Client: The target is a putative NAD(P)H nitroreductase from Streptomyces. What is its binding site like?

Consultant: It is an arginine-rich surface of helices and loops, faced by the two helices of a 68-residue minibinder. All structures and binding changes here are computed, not measured in a lab.

Client: The target sequence is: MTRSPNPVLDAVLTRRSAPRLTEPAPNPADLERLVQAAATAPDHGRLRPWRLVAVSGDERARLGDAFGEAADTPQQARRAAAKPMRAPLLLTIVHRPVPNHPKVPEWEQLAATTGMVTTLSLLLHSHGFASIWRTGAAIEAPQVHKYLGVDDEQLLGWLYVGTRYASDAADRRPLDTPARITWHTSGI

The starting binder, our first baseline, is: NSGETLEEKLARLKKKLEFLEIWLEDVLKKDPGSEEAKEEIRFLRREIANVKRKIAEVEAEIERRKRQ

Folding the sequences together gives this model.
Amino acid sequence: MTRSPNPVLDAVLTRRSAPRLTEPAPNPADLERLVQAAATAPDHGRLRPWRLVAVSGDERARLGDAFGEAADTPQQARRAAAKPMRAPLLLTIVHRPVPNHPKVPEWEQLAATTGMVTTLSLLLHSHGFASIWRTGAAIEAPQVHKYLGVDDEQLLGWLYVGTRYASDAADRRPLDTPARITWHTSGI
Amino acid sequence: NSGETLEEKLARLKKKLEFLEIWLEDVLKKDPGSEEAKEEIRFLRREIANVKRKIAEVEAEIERRKRQ
């Protein structure tokens, strides 16, 4: 197999959502540099309508307790409480739009936050890490907002981060998506 | 060395086992026949076996030190 000379294309085609994550996670200094790079993602008005709350170590168990408190049954609580332990690092995605912005509608601000997260996931991948973006009922749970110190902000879930369980590089995704571009022609 | 006693290590390993078993239970309840679930089940069963082995090793060492 001939290696591509395009490292961006390679990263895009080999990045996978990785549900099985082990140590290590990126160290704090490296993580900060990757987040700063991800902050250059397209962002109308340069609003950066987001922030990340990192949860690692024993705090994952405490986040798990908050997940469990939000559950409807004891069985659901047990399952929910275990979820934050599935990765060494969780990055809470906090979306903080500027309401009624005169030039940037809220849907564009959400797009900017999502673009940052996608960019960060590529950067993590290119640096030998792996991640998966997870959501669920916990994003709206008051107990979770209280634990995280999140007030009138939206949670978009968590980027679970670590090292991919399988050490083999993922095969490149095939370039076989059905046509998604329609070349517009006017009805002249 | 983290400065962790054998008893502390045992407690940590037992907690890890509990977490892995909850995770496996969750996977088995969803869609155990899917290819993704099969991969998760294989991963989790391997991790559970590894942790059980480590628990047995730590328990044996604790018992060895009691007999000295």

Would glutamate in place of Asp26, which forms salt bridges from the binder's first helix to target Arg79 and Arg86, mature affinity?

Consultant: Yes, predicted affinity improves, making this the baseline. Glu26 keeps the Arg86 bridge and rests against Arg79, while binder Arg46 now packs on target Tyr165. The longer acid may fit the spacing better.

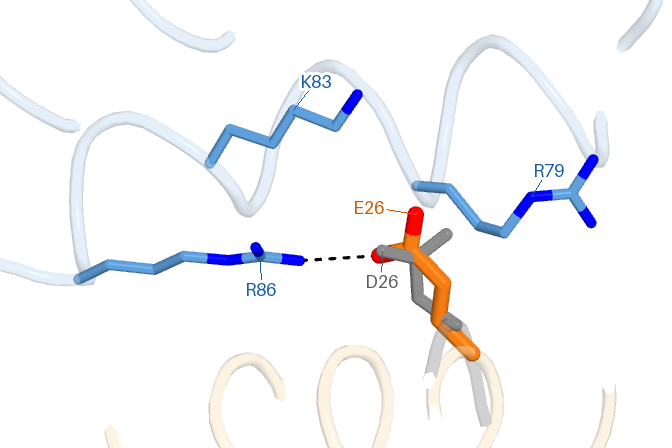
Glutamate in place of Asp26 near target Arg79 and Arg86, with the old side chain gray, the new one orange and target residues blue. The close-ups each come from a single predicted structure, whose polar contacts are dashed; the text goes by what most predictions agree on, which may be fewer bonds.

Client: Lys29 sits near target Arg79, and second-helix Phe43 lies against target Arg20, Thr22 and Tyr165. Are arginine in place of Lys29 and leucine in place of Phe43 worth keeping?

Consultant: No, predicted binding declines sharply, with no reliable pose. Arginine retains the charge repulsion and leucine removes an aromatic face; either could matter.

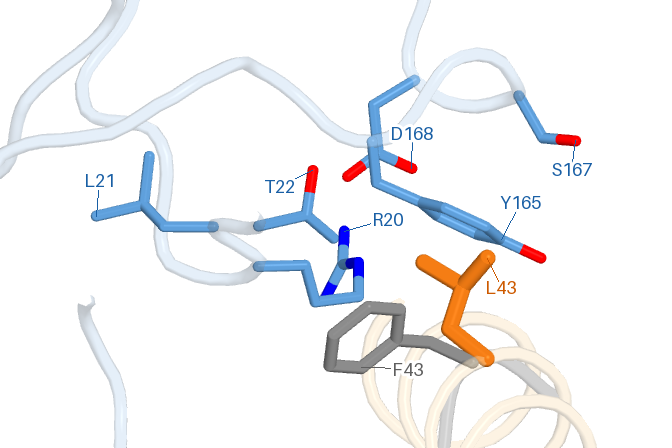
Leucine in place of Phe43, overlaid on the earlier pose, near target Arg20, Thr22 and Tyr165.

Client: Phe19 touches target Ala82 and Met85, Trp23 leans on target Arg86, and Glu40 grazes target Arg20. Is it harmful or helpful to put methionine in place of Phe19, glutamate in place of Trp23, tyrosine in place of Glu40 and glutamine in place of Phe43?

Consultant: Very harmful, by prediction, and the binder cannot be placed confidently. Losing three aromatic side chains probably removes too much packing.

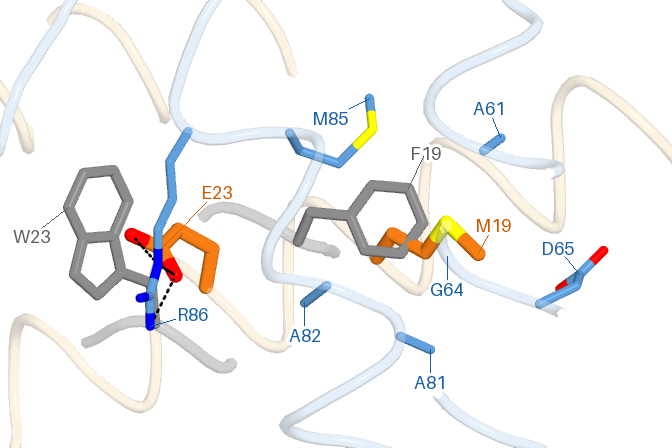
Methionine in place of Phe19 and glutamate in place of Trp23, near target Ala82, Met85 and Arg86.

Client: Lys16 has no lasting target contact, and Lys29 still neighbors target Arg79. With glutamate in place of both, how does the binder compare?

Consultant: It is predicted to bind better and becomes the baseline. Glu29 forms a salt bridge with Arg79, while Glu16 finds no stable partner. Turning repulsion into attraction is the likely reason, though the substitutions come together.

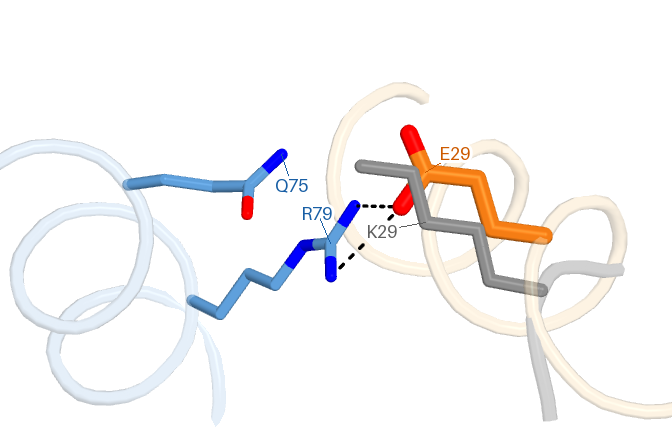
Glutamate in place of Lys29, near target Gln75 and Arg79.

Client: Rate serine in place of Phe43, the ring against target Arg20, Thr22 and Tyr165: helps, hurts or neutral?

Consultant: It hurts predicted binding badly, leaving no trustworthy pose. Small, polar serine presumably cannot cover that patch.

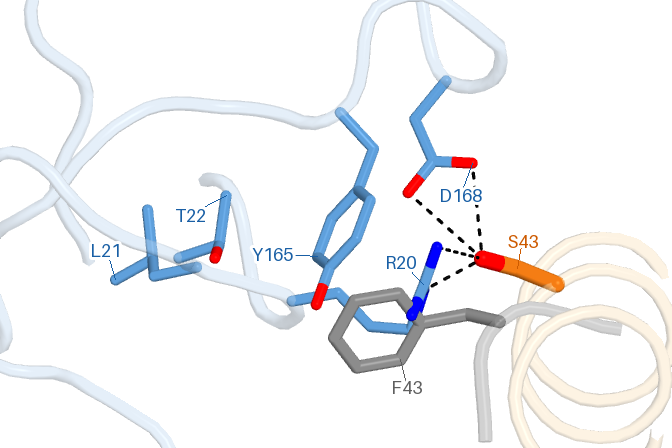
Serine in place of Phe43, near target Arg20, Thr22 and Tyr165.

Client: Take isoleucine in place of Glu26, which contacts target Arg79 and Arg86, plus tyrosine in place of Phe43 on its loop patch. Which binds more tightly, variant or baseline?

Consultant: The baseline, by a wide predicted margin; the variant has no dependable pose. Isoleucine cannot form a salt bridge, and tyrosine's hydroxyl may not fit, but their effects are inseparable here.

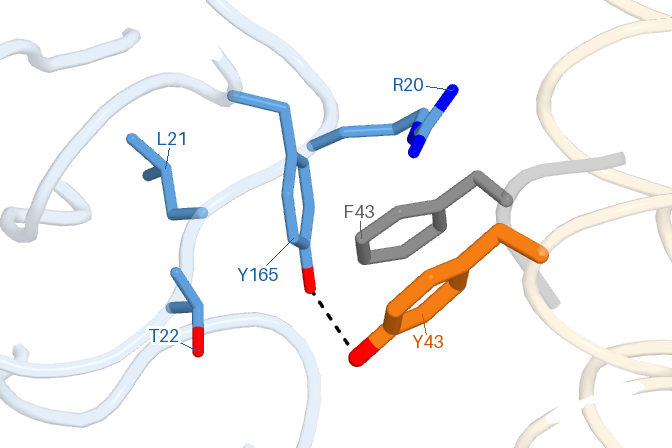
Tyrosine in place of Phe43, near target Arg20, Thr22 and Tyr165.

Client: Glu40 only brushes target Arg20, and Arg46 rests on target Tyr165. Would tyrosine in place of Glu40 with lysine in place of Arg46 mature affinity?

Consultant: No, they erode predicted affinity. Tyr40 packs against target Pro19 and Arg20, and Lys46 still meets Tyr165, but binder Glu36 loses its salt bridge to Arg20. The bulky ring may disturb that pairing.

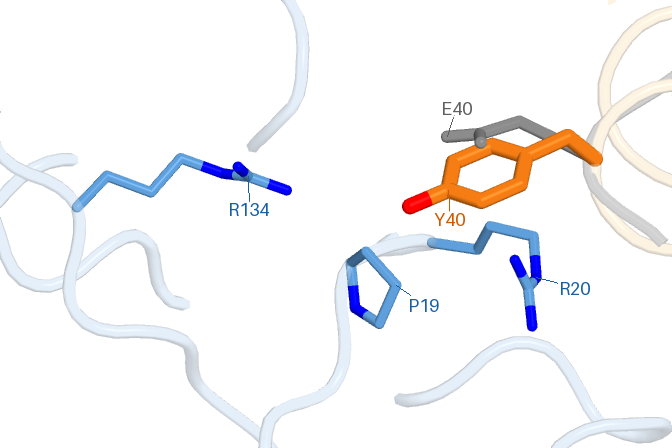
Tyrosine in place of Glu40, near target Pro19 and Arg20.

Client: Is asparagine in place of Phe43, beside target Arg20, Thr22 and Tyr165, worth adopting?

Consultant: No, modelled binding falls steeply and the pose is uncertain. As with serine, a small polar group seems a poor replacement for the ring.

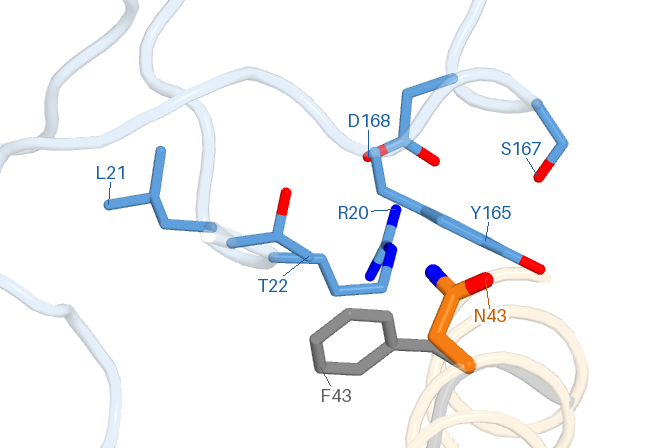
Asparagine in place of Phe43, overlaid on the earlier pose, near target Arg20, Thr22 and Tyr165.

Client: Glu39, on the second helix, lies close to target Asp168, another acid. Is lysine in its place harmful or helpful?

Consultant: Helpful in the prediction, so it joins the baseline. Lys39 lies along target Arg20, and binder Glu40 gains a salt bridge to that arginine. Relief of the repulsion with Asp168 probably contributes.

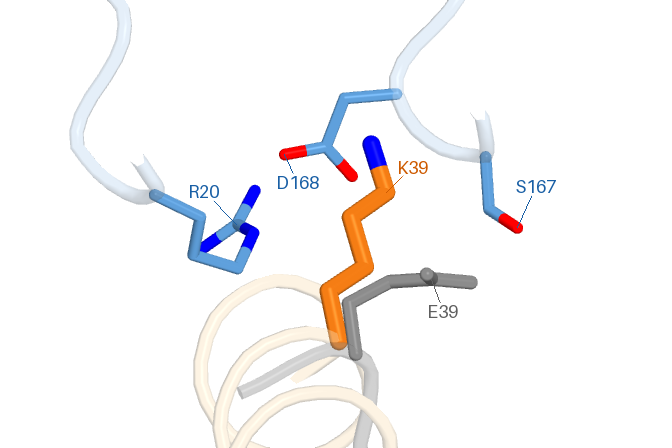
Lysine in place of Glu39, near target Arg20 and Asp168.

Client: Phe19 covers target Ala82 and Met85, Glu26 and Phe43 hold their usual partners, and Glu47 skims target Tyr165. How does the binder compare with alanine in place of Phe19, methionine in place of Glu26, glutamate in place of Phe43 and tyrosine in place of Glu47?

Consultant: It is expected to bind far worse. Ala19 keeps both contacts, and Tyr47 packs on Tyr165 and hydrogen-bonds to the backbone of target Leu21. Glu43 hydrogen-bonds to target Ser167, but gives up Thr22 and Tyr165 and approaches the acidic Asp168. Salt bridges from binder positions 26, 36 and 40 vanish, as does Arg46's hydrogen bond. The losses apparently outweigh the gains.

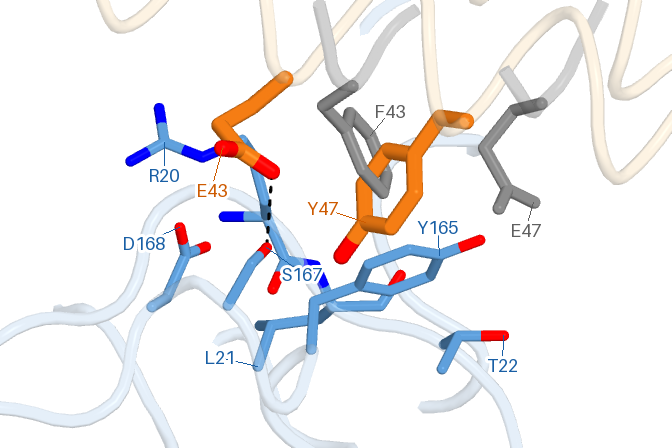
Glutamate in place of Phe43 and tyrosine in place of Glu47, near target Leu21, Tyr165, Ser167 and Asp168.

Client: Arg46 both packs against and hydrogen-bonds to target Tyr165. How do you rate lysine in its place, alone?

Consultant: Neutral in the prediction, so the baseline stays. Lysine keeps the packing without the hydrogen bond, suggesting that bond is dispensable. It also casts suspicion on Tyr40 in the earlier pair.

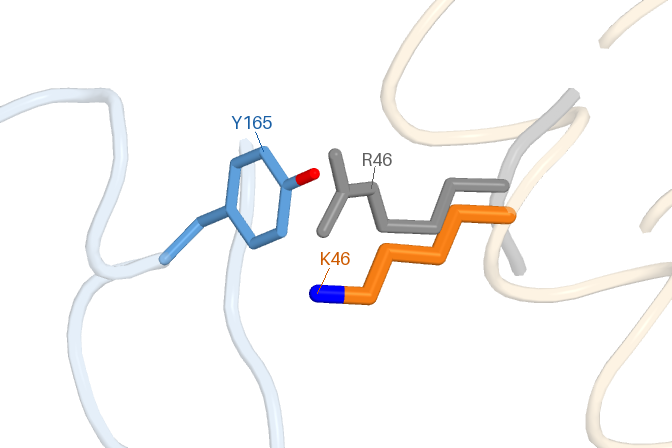
Lysine in place of Arg46, near target Tyr165.

Client: Glu25 forms salt bridges with target Arg78 and Arg79, and Glu29 with Arg79. Given tyrosine in place of Glu25 and leucine in place of Glu29, does the variant or baseline bind more tightly?

Consultant: The baseline is predicted to, by far. Tyr25 makes no lasting contact, Leu29 hardly reaches Arg79, and binder Glu26 slips off it. These arginines seem to need acidic partners.

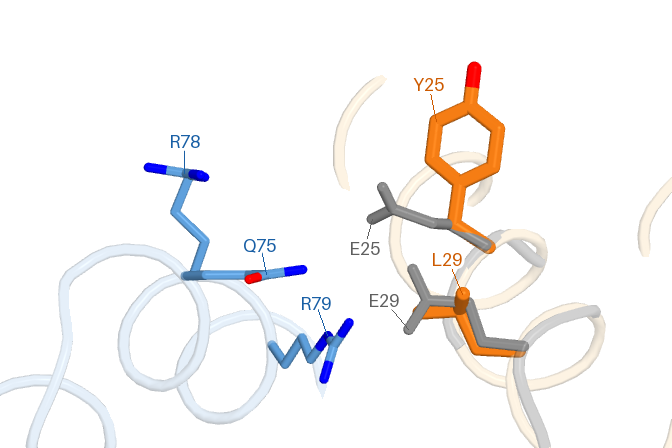
Tyrosine in place of Glu25 and leucine in place of Glu29, near target Arg78 and Arg79.

Client: Ile22 nestles against target Arg78, Arg79 and Ala82, and Trp23 against target Arg86. Would tyrosine in place of Ile22 with glutamine in place of Trp23 mature affinity?

Consultant: No, computed affinity drops greatly, and no convincing pose emerges. Tyrosine may crowd its site, or glutamine may miss tryptophan's broad contact with the arginine.

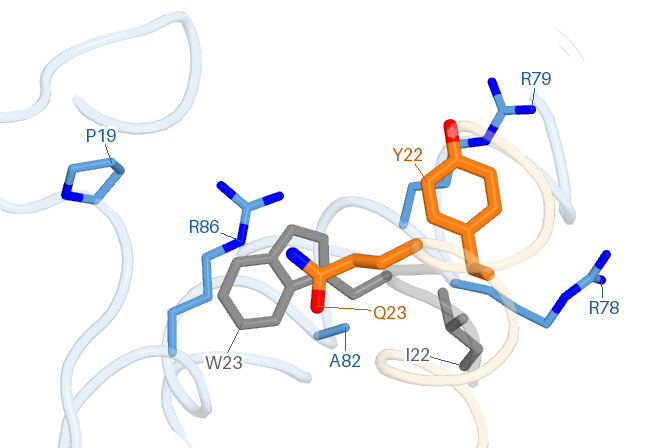
Tyrosine in place of Ile22 and glutamine in place of Trp23, near target Arg78, Arg79, Ala82 and Arg86.

Client: Glu40 now packs and pairs with target Arg20, while Ile62 has no regular target contact. Are asparagine in place of Glu40 and valine in place of Ile62 worth keeping?

Consultant: Yes, predicted binding improves, and both enter the baseline. Asn40 hydrogen-bonds to Arg20, and Val62 makes no steady contact. Exchanging a salt bridge for a hydrogen bond does not obviously explain the gain.

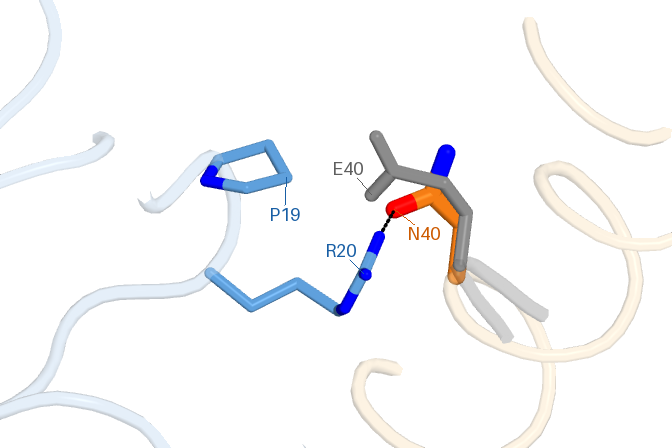
Asparagine in place of Glu40, near target Pro19 and Arg20.

Client: Is leucine in place of Glu26, which lies on target Arg79 and bridges to Arg86, harmful or helpful?

Consultant: Harmful, as modelled. Leucine preserves the Arg79 packing but loses the salt bridge, so the charge appears to matter.

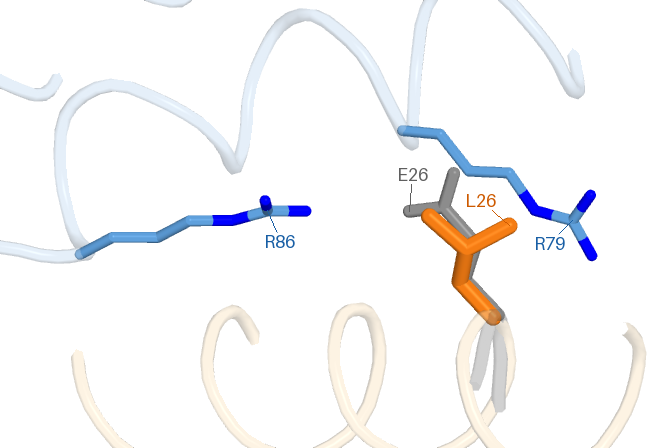
Leucine in place of Glu26, near target Arg79 and Arg86.

Client: Lys15 grazes target Ala61, Phe19 sits on target Ala82 and Met85, Lys39 touches the similarly charged target Arg20, and Lys66 has no steady partner. How does the binder compare with histidine in place of Lys15, alanine in place of Phe19, isoleucine in place of Lys39 and arginine in place of Lys66?

Consultant: It is predicted to bind better, and all four carry forward. His15 packs on Ala61 and hydrogen-bonds to target Asp58, Ala19 retains both contacts, and Ile39 meets Arg20 without repulsion. Arg66 stays uninvolved. Binder Arg12 now reaches target Gly57 and Asp58, although it nears the positive Arg60. A smaller residue 19 may let the helix settle closer, but no substitution can be credited alone.

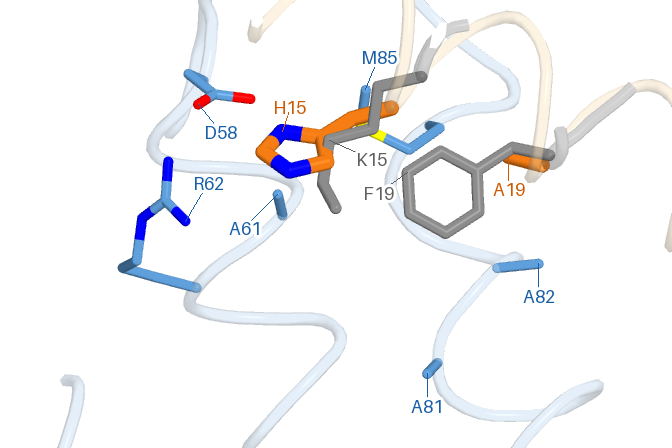
Alanine in place of Phe19 and histidine in place of Lys15, near target Asp58, Ala61, Ala82 and Met85.

Client: Glu25 pairs with target Arg78, Glu26 with target Arg86, and Phe43 and Arg46 both touch target Tyr165. Rate leucine in place of Glu25, arginine in place of Glu26, isoleucine in place of Phe43 and glutamate in place of Arg46.

Consultant: They hurt predicted binding severely, with no credible pose. Removing two acids, adding a positive charge among arginines and losing the ring could each contribute.

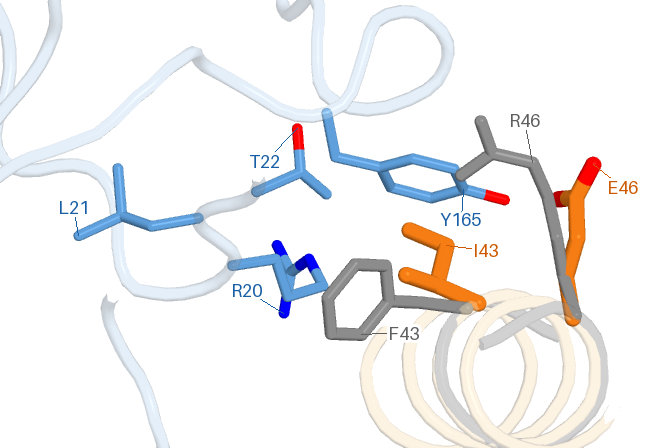
Isoleucine in place of Phe43 and glutamate in place of Arg46, overlaid on the earlier pose, near target Arg20, Thr22 and Tyr165.

Client: Which design is best overall?

Consultant: The baseline carrying His15, Ala19, Ile39 and Arg66. It is predicted to bind far better than the start, with a confident interface in which binder Glu16 also pairs with target Arg60 and touches Met85.

Its sequence is: NSGETLEEKLARLKHELEALEIWLEEVLEKDPGSEEAKINIRFLRREIANVKRKIAEVEAEVERRRRQ

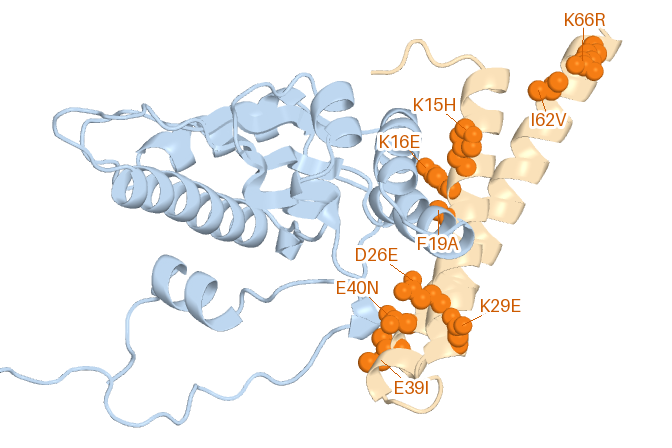
The final complex, with the target pale blue, the binder pale orange and side chains that differ from the start as orange spheres.

Client: What does this target want from a binder?

Consultant: On the binder's first helix, the predictions favor glutamates at 25, 26 and 29, facing target Arg78, Arg79 and Arg86. Ile22 and Trp23 supply packing, though neither is varied alone. Alanine suffices at 19, accompanied by His15 and Glu16 toward target Asp58 and Arg60.

On the second helix, they favor phenylalanine at 43, against target Arg20, Thr22 and Tyr165; every variant replacing it fares far worse. Around Arg20 they favor acidic Glu36, nonpolar Ile39 and compact, polar Asn40, while arginine or lysine serves at 46. They disfavor uncharged replacements for the first helix's acids, positive charges facing Arg79, acids near target Asp168 and, more tentatively, a bulky ring at 40.